# Nanobody substitutions against a bacterial four-helix bundle

The target is a bacterial four-helix bundle protein, possibly one domain of a longer chain. The binding site spans two helical stretches and adjoining loop residues, including the C-terminal tail.

Target: MNLMANYKNLIAWQKAHKLALLIYKLTESFPRHEQFALTTQLRRAVLSIPTNIVEGYNRKSKKEFVHFIDIALGSVAEVEYLLEFSVDLGYINEADIKESKMLIVEVGKLLWSIQKSQLQP

Starting nanobody: QVQLVESGGGLVQAGGSLRLSCAASGRTSSIYAMGWFRQAPGKEREFVAVVGRILGFTDYAHSVKGRFTISRDNAKNTVYLQMNSLKPEDTAVYYCAVLADGDDDDVEVYWGQGTQVTVSS

Computed backbone of the complex, before any changes:
């Protein structure tokens, strides 16, 4: 069985992957002086989301699984902030990030649902 | 380990309000979520509300939606439950619960000692 293929059935991964592609495209228009600053930071943060979902997918321990989901949630929050910051700087506008903002909320809710499920008796 | 101290329970008339609080101490850096459960006499312990550490996602039992509000103060590692429009059916022992790393490769739910809430008609 191909471990990489199994995670592709996860809705949380699918939405996170799509968000990553959108952010990579969006940041193509950022000023060149941001290449090793904001552009890199935003791309690193958004790519961390699907990456940590993949790493948590087949965890041997519940602690490791929950830890990777928690890292992914932190990256969702970072992406949300950095997108708002990018709008405040005038690099992109609110219309440009509408789909990305919807995906951020969806991915956040899906990851939270996974984490919350560990609280059940 | 995580230690939990609840307060704020008591006797109140129907329609009244109470605010519960629960302070966490010990290894609080690994707390993923904080919440409240309750147990009425002769019944199973049931979920009331939960709040996540990141992005502030919440969830509520259907029976308390619109009447109860959960919130947390991350600086104090404290979770609150504001209970409004209380009904006799809300009478129970209320338990603080936290989802955190355990000693092994596991996550665990840590429980407080409980605080009695009694709603008289």
């Amino acid at each position: 069985m191909n471990l990489m293929a199994n995670y592709k059935n996860l809705i949380a991964w699918q939405k996170a992957h799509k968000l990553a592609l959108l952010i990579y495209k969006l940041t193509e228009s950022f000023p060149r002086h941001e290449q090793f600053a904001l552009t890199t930071q935003l791309r690193r943060a958004v790519l961390s989301i699907p990456t940590n979902i993949v790493e948590g997918y087949n965890r041997k321990s519940k602690k490791e699984f929950v830890h990777f989901i928690d890292i992914a949630l932190g990256s969702v929050a970072e992406v949300e902030y950095l997108l708002e910051f990018s709008v405040d700087l005038g690099y992109i506008n609110e219309a440009d990030i509408k789909e990305s903002k919807m995906l951020i909320v969806e991915v956040g809710k899906l990851l939270w649902s996974i984490q919350k499920s560990q609280l059940q008796p | 380990q995580v230690q939990l101290v609840e307060s704020g329970g008591g006797l109140v008339q129907a329609g009244g309000s109470l605010r519960l609080s629960c302070a966490a101490s010990g290894r609080t850096s690994s707390i993923y979520a904080m919440g409240w459960f309750r147990q009425a006499p002769g019944k199973e312990r049931e979920f009331v509300a939960v709040v996540g550490r990141i992005l502030g996602f919440t969830d509520y039992a259907h029976s308390v939606k619109g009447r109860f509000t959960i919130s947390r103060d991350n600086a104090k590692n404290t979770v609150y439950l504001q209970m409004n429009s209380l009904k006799p059916e809300d009478t129970a022992v209320y338990y603080c619960a936290v989802l955190a790393d355990g000693d092994d490769d596991d996550v665990e739910v840590y429980w407080g000692q409980g605080t009695q809430v009694t709603v008289s008609s």

All structures and binding effects here are predicted by computation, not measured. Numbering is sequential along each chain rather than by an antibody scheme. Substitutions are always in the nanobody, and each variant is compared with the parent, the best design so far.

## Variant 1: Y32→F, I54→N, D105→H

Problem: What do Y32→F (CDR1), I54→N (CDR2) and D105→H (CDR3) do together?

Solution: They are predicted to be tolerated, and the parent stays. F32 keeps target D70 and trades V66 for H67. N54 only grazes target L73 and G74, where isoleucine packed, and H105 loses aspartate's contacts with target S61 and K63. New contacts, including a hydrogen bond from nanobody D101 to target H67, may compensate.

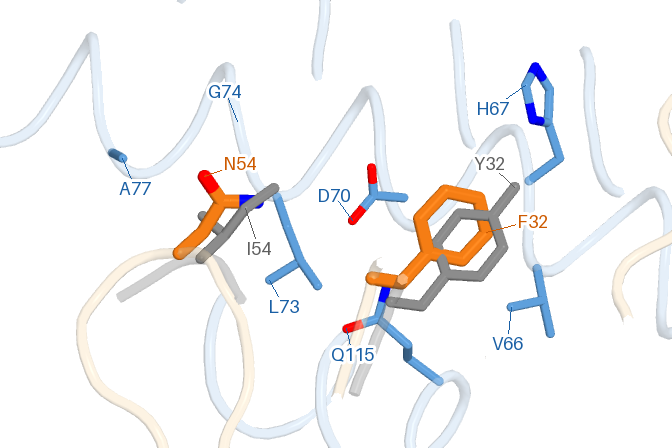
Y32→F and I54→N near target V66, H67, D70, L73 and G74, with old side chains gray, new ones orange and target residues blue. Dashes in these pictures mark polar contacts in a single prediction; only those that persist from model to model count as bonds in the text.

## Variant 2: V109→Q

Problem: How does V109→Q in CDR3 affect binding?

Solution: It is expected to enhance affinity and becomes the parent. Valine packed against target L119. Glutamine keeps that contact, reaches Q120 and hydrogen-bonds to its backbone, while nanobody F37 also gains Q120. A longer side chain with an amide tip plausibly suits the tail's exposed backbone.

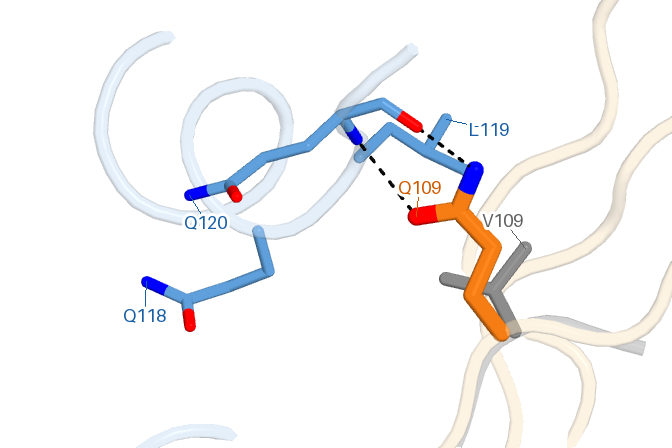
V109→Q beside target Q118, L119 and Q120.

## Variant 3: S30→G

Problem: Does S30→G in CDR1 matter?

Solution: The predicted effect is neutral, so the parent stands. Neither serine nor glycine makes lasting contact with the target.

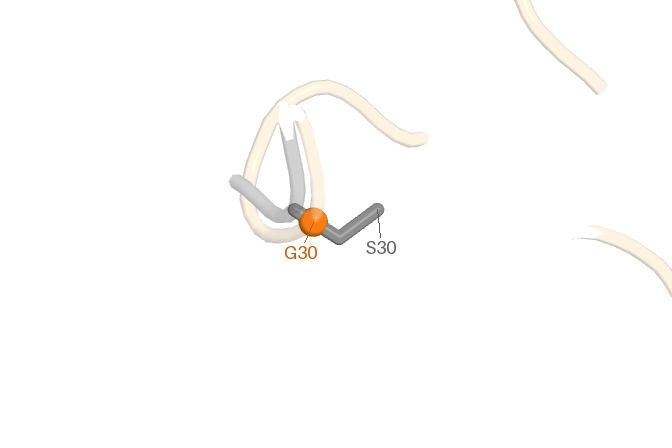
S30→G, with no target residue near enough to draw.

## Variant 4: F57→Q, T58→L, G102→Y

Problem: What follows from F57→Q and T58→L in CDR2, with G102→Y in CDR3?

Solution: The set is predicted to be tolerated but is not kept. Phenylalanine lay against target G108, K109 and W112; glutamine retains W112 and hydrogen-bonds to the G108 backbone. Positions 58 and 102 contribute little contact either way. Nanobody E108 gains a salt bridge to target K63, perhaps offsetting packing lost elsewhere.

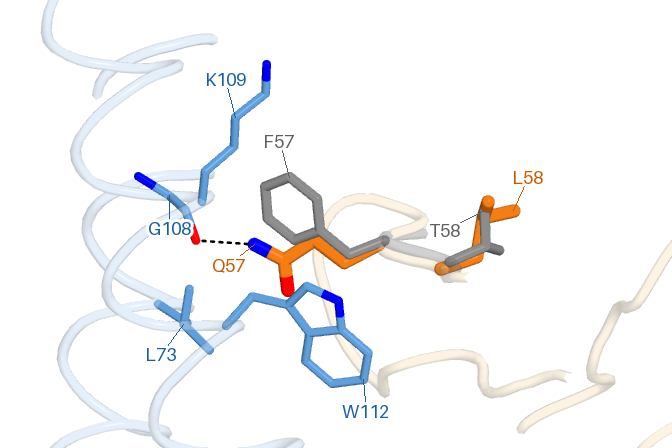
F57→Q and T58→L near target G108, K109 and W112.

## Variant 5: Y32→I, Q109→Y

Problem: How does Y32→I in CDR1 fare alongside Q109→Y in CDR3?

Solution: The result is a large predicted loss, and the parent remains. I32 keeps target D70 but exchanges V66 for Q115. Y109 packs and hydrogen-bonds at target Q118, abandoning glutamine's hold on L119 and Q120. That shift along the tail may be costly, though neither substitution is isolated.

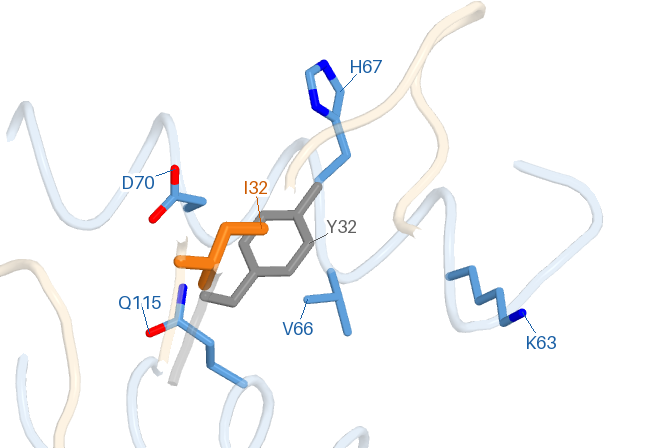
Y32→I near target V66, D70 and Q115.

## Variant 6: D59→I

Problem: What happens with D59→I in CDR2?

Solution: It is predicted to be severely damaging and is dropped. Aspartate packed against target K116 and formed a salt bridge with it. Isoleucine cannot pair with that positive charge, a likely explanation, although the variant yields no reliable binding pose to inspect.

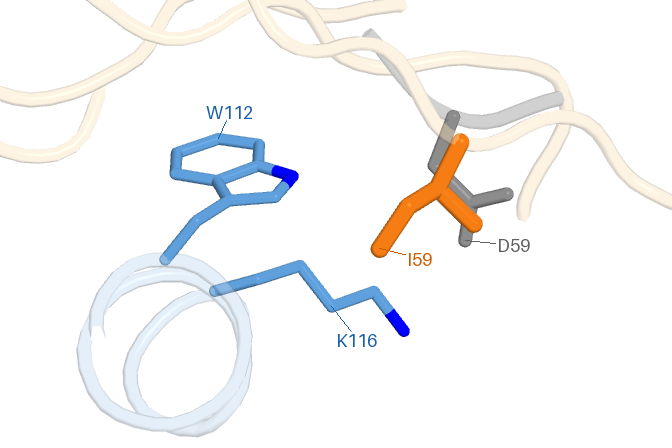
D59→I near target W112 and K116.

## Variant 7: L99→N

Problem: What is the effect of L99→N in CDR3?

Solution: It is expected to reduce affinity, so leucine stays. L99 rested against target Q118. Asparagine instead contacts L119 and hydrogen-bonds to its backbone, while nanobody F37 loses target Q120. The new bond apparently does not repay the lost packing; a polar group must also shed water to bind.

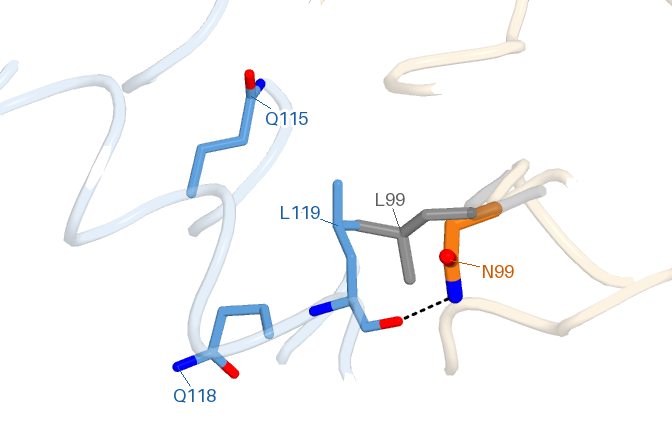
L99→N beside target Q115, Q118 and L119.

## Variant 8: V107→T

Problem: Does V107→T in CDR3 alter binding?

Solution: Little change is predicted, and the parent is retained. Threonine keeps valine's contacts with target K63 and V66 but loses K62. Their similar branched shapes probably make them interchangeable here.

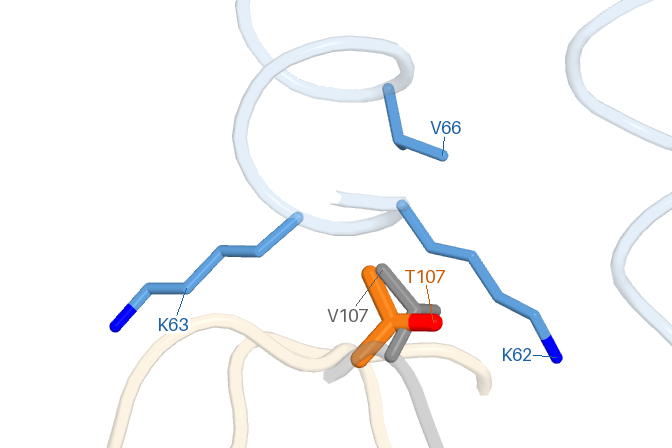
V107→T beside target K62, K63 and V66.

## Variant 9: F57→R, D105→G, Q109→V

Problem: What comes of F57→R in CDR2 with D105→G and Q109→V in CDR3?

Solution: This combination gives a predicted loss and is discarded. R57 keeps target G108 and W112, swapping K109 for L73. G105 loses the backbone hydrogen bond to target K63, though nanobody D106 gains one. V109 gives up target Q120, undoing variant 2, which makes it a plausible but unproven cause.

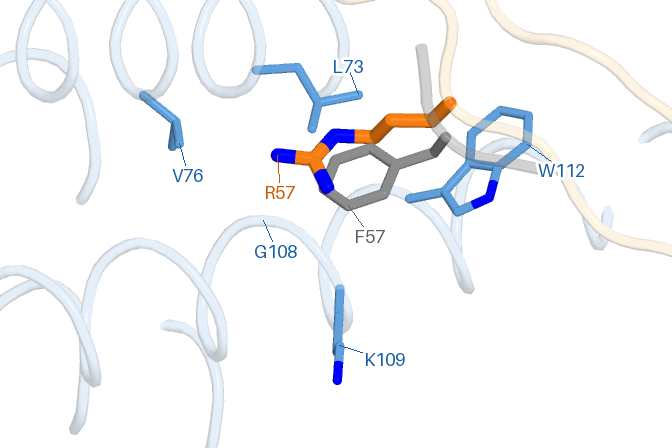
F57→R near target L73, G108, K109 and W112.

## Variant 10: G52→T, T58→V

Problem: How do G52→T and T58→V, both in CDR2, affect the complex?

Solution: They are expected to reduce affinity sharply, leaving the parent in place. Both original residues only brush target W112, and the variant has no trustworthy pose, so contacts cannot explain the result. Threonine may crowd a spot where glycine fits, or valine may disturb the loop.

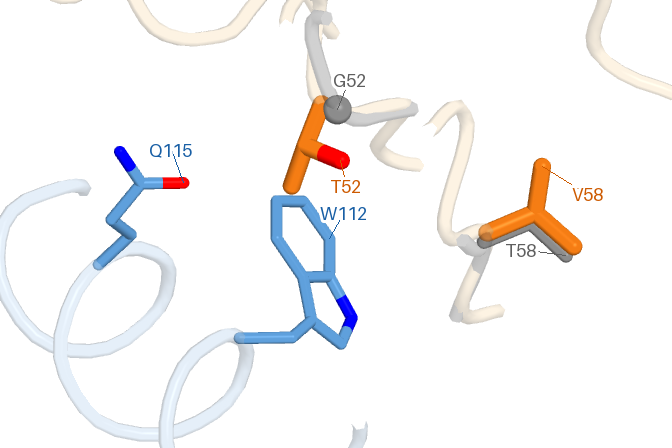
G52→T and T58→V, overlaid on the parent's pose, near target W112 and Q115.

## Variant 11: V98→I

Problem: What does V98→I in CDR3 do?

Solution: It is predicted to be tolerated, and the parent is unchanged. Both residues merely skim target L119, so the extra carbon appears to add little.

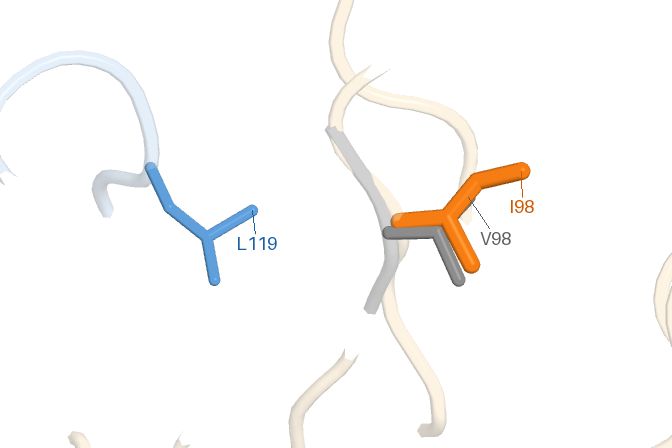
V98→I near target L119.

## Variant 12: A33→L, F57→R, D103→E

Problem: What results from A33→L (CDR1), F57→R (CDR2) and D103→E (CDR3)?

Solution: The trio is predicted to be advantageous and becomes the parent. Alanine touched only target W112; leucine also reaches Q115 and K116, plausibly filling spare space. R57 keeps target G108 and W112 but loses K109, and position 103 stays clear of the target. The backbone of nanobody T58 gains a hydrogen bond to W112. No single substitution can be credited.

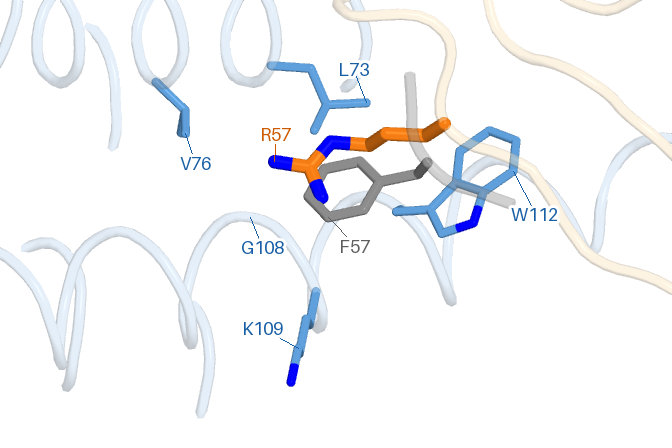
F57→R beside target G108, K109 and W112.

## Variant 13: L33→Y, E108→Y

Problem: How does L33→Y in CDR1 combine with E108→Y in CDR3?

Solution: Predicted binding is about level, so neither is adopted. Y33 leaves leucine's target partners W112, Q115 and K116 to pack against Q118 and L119 and hydrogen-bond to their backbones. One set of contacts seems to replace another. Nanobody position 108 has no stable contact before or after.

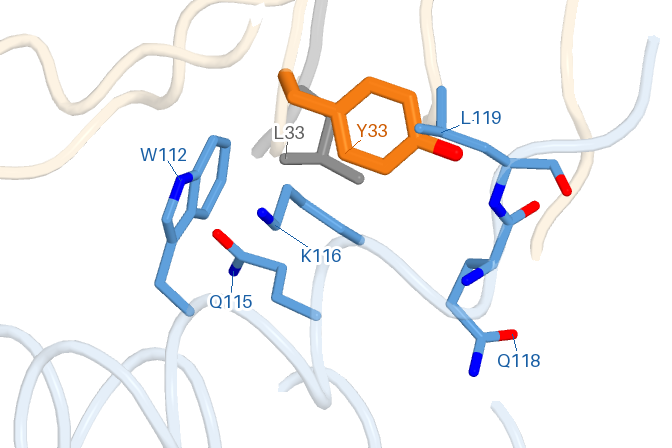
L33→Y near target W112, Q115, K116, Q118 and L119.

## Variant 14: V51→A, I54→F

Problem: What do V51→A and I54→F in CDR2 do?

Solution: They bring a predicted gain and form the new parent. F54 keeps isoleucine's contacts with target L73 and G74 and adds D70. A flat ring may sit well where glycine leaves the helix surface open. Position 51 only grazes target W112 either way, and nanobody D105 regains its backbone hydrogen bond to target K63. The two substitutions' shares are unresolved.

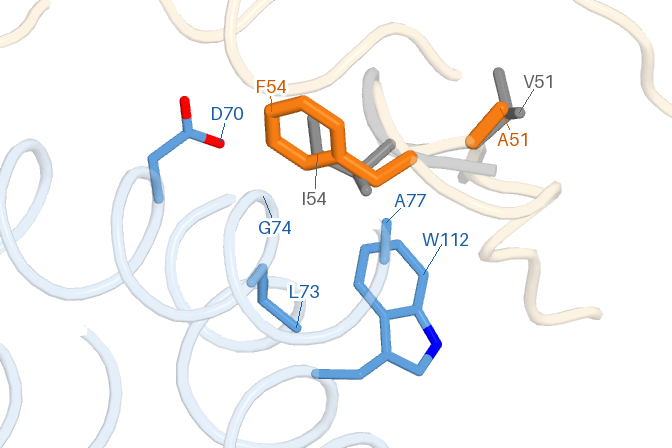
I54→F and V51→A near target D70, L73, G74 and W112.

## Variant 15: L55→M

Problem: Does L55→M in CDR2 change binding?

Solution: It is predicted to be neutral and is not carried forward. Although L55 met target V76 and A77 in the starting design, it has no persistent contact in this parent, and methionine makes none either.

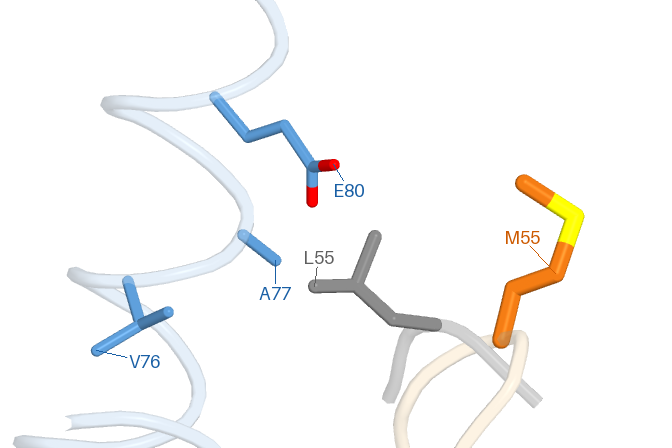
L55→M near target V76, A77 and E80.

## What the target wants from a binder

Variant 14 is the best design, with a confidently modelled interface and a large predicted gain over the start. It carries A33→L, V51→A, I54→F, F57→R, D103→E and V109→Q.

Final nanobody: QVQLVESGGGLVQAGGSLRLSCAASGRTSSIYLMGWFRQAPGKEREFVAVAGRFLGRTDYAHSVKGRFTISRDNAKNTVYLQMNSLKPEDTAVYYCAVLADGEDDDVEQYWGQGTQVTVSS

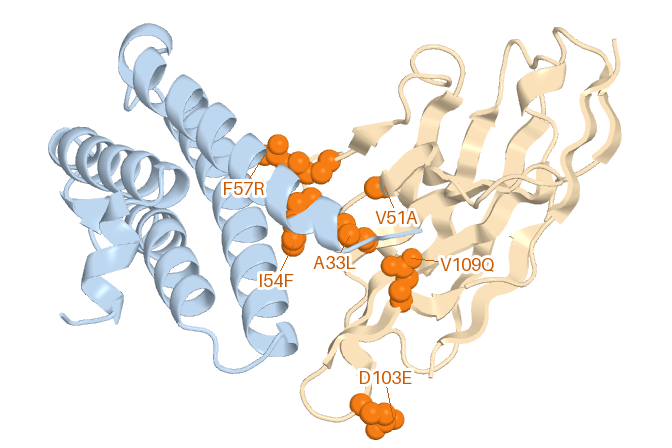
The final complex, with the target pale blue, the nanobody pale orange and side chains that differ from the start as orange spheres.

The predictions favor aspartate at nanobody position 59 to pair with target K116, glutamine at 109 to reach the target Q120 backbone, and leucine at 99 against target Q118. These preferences rest on single substitutions.

With less certainty, they favor a larger side chain at 33, such as leucine beside target W112, and phenylalanine at 54 over target L73 and G74. Nanobody R53 keeps its salt bridge to target D70, and F37 and V50 pack against target L119, though none of the three is varied. Position 107 accepts valine or threonine against target K63 and V66.

The predictions argue against isoleucine at 59, asparagine at 99, and the pairs G52→T with T58→V and Y32→I with Q109→Y. Modest changes at the peripheral positions 30, 55 and 98 offer no predicted benefit.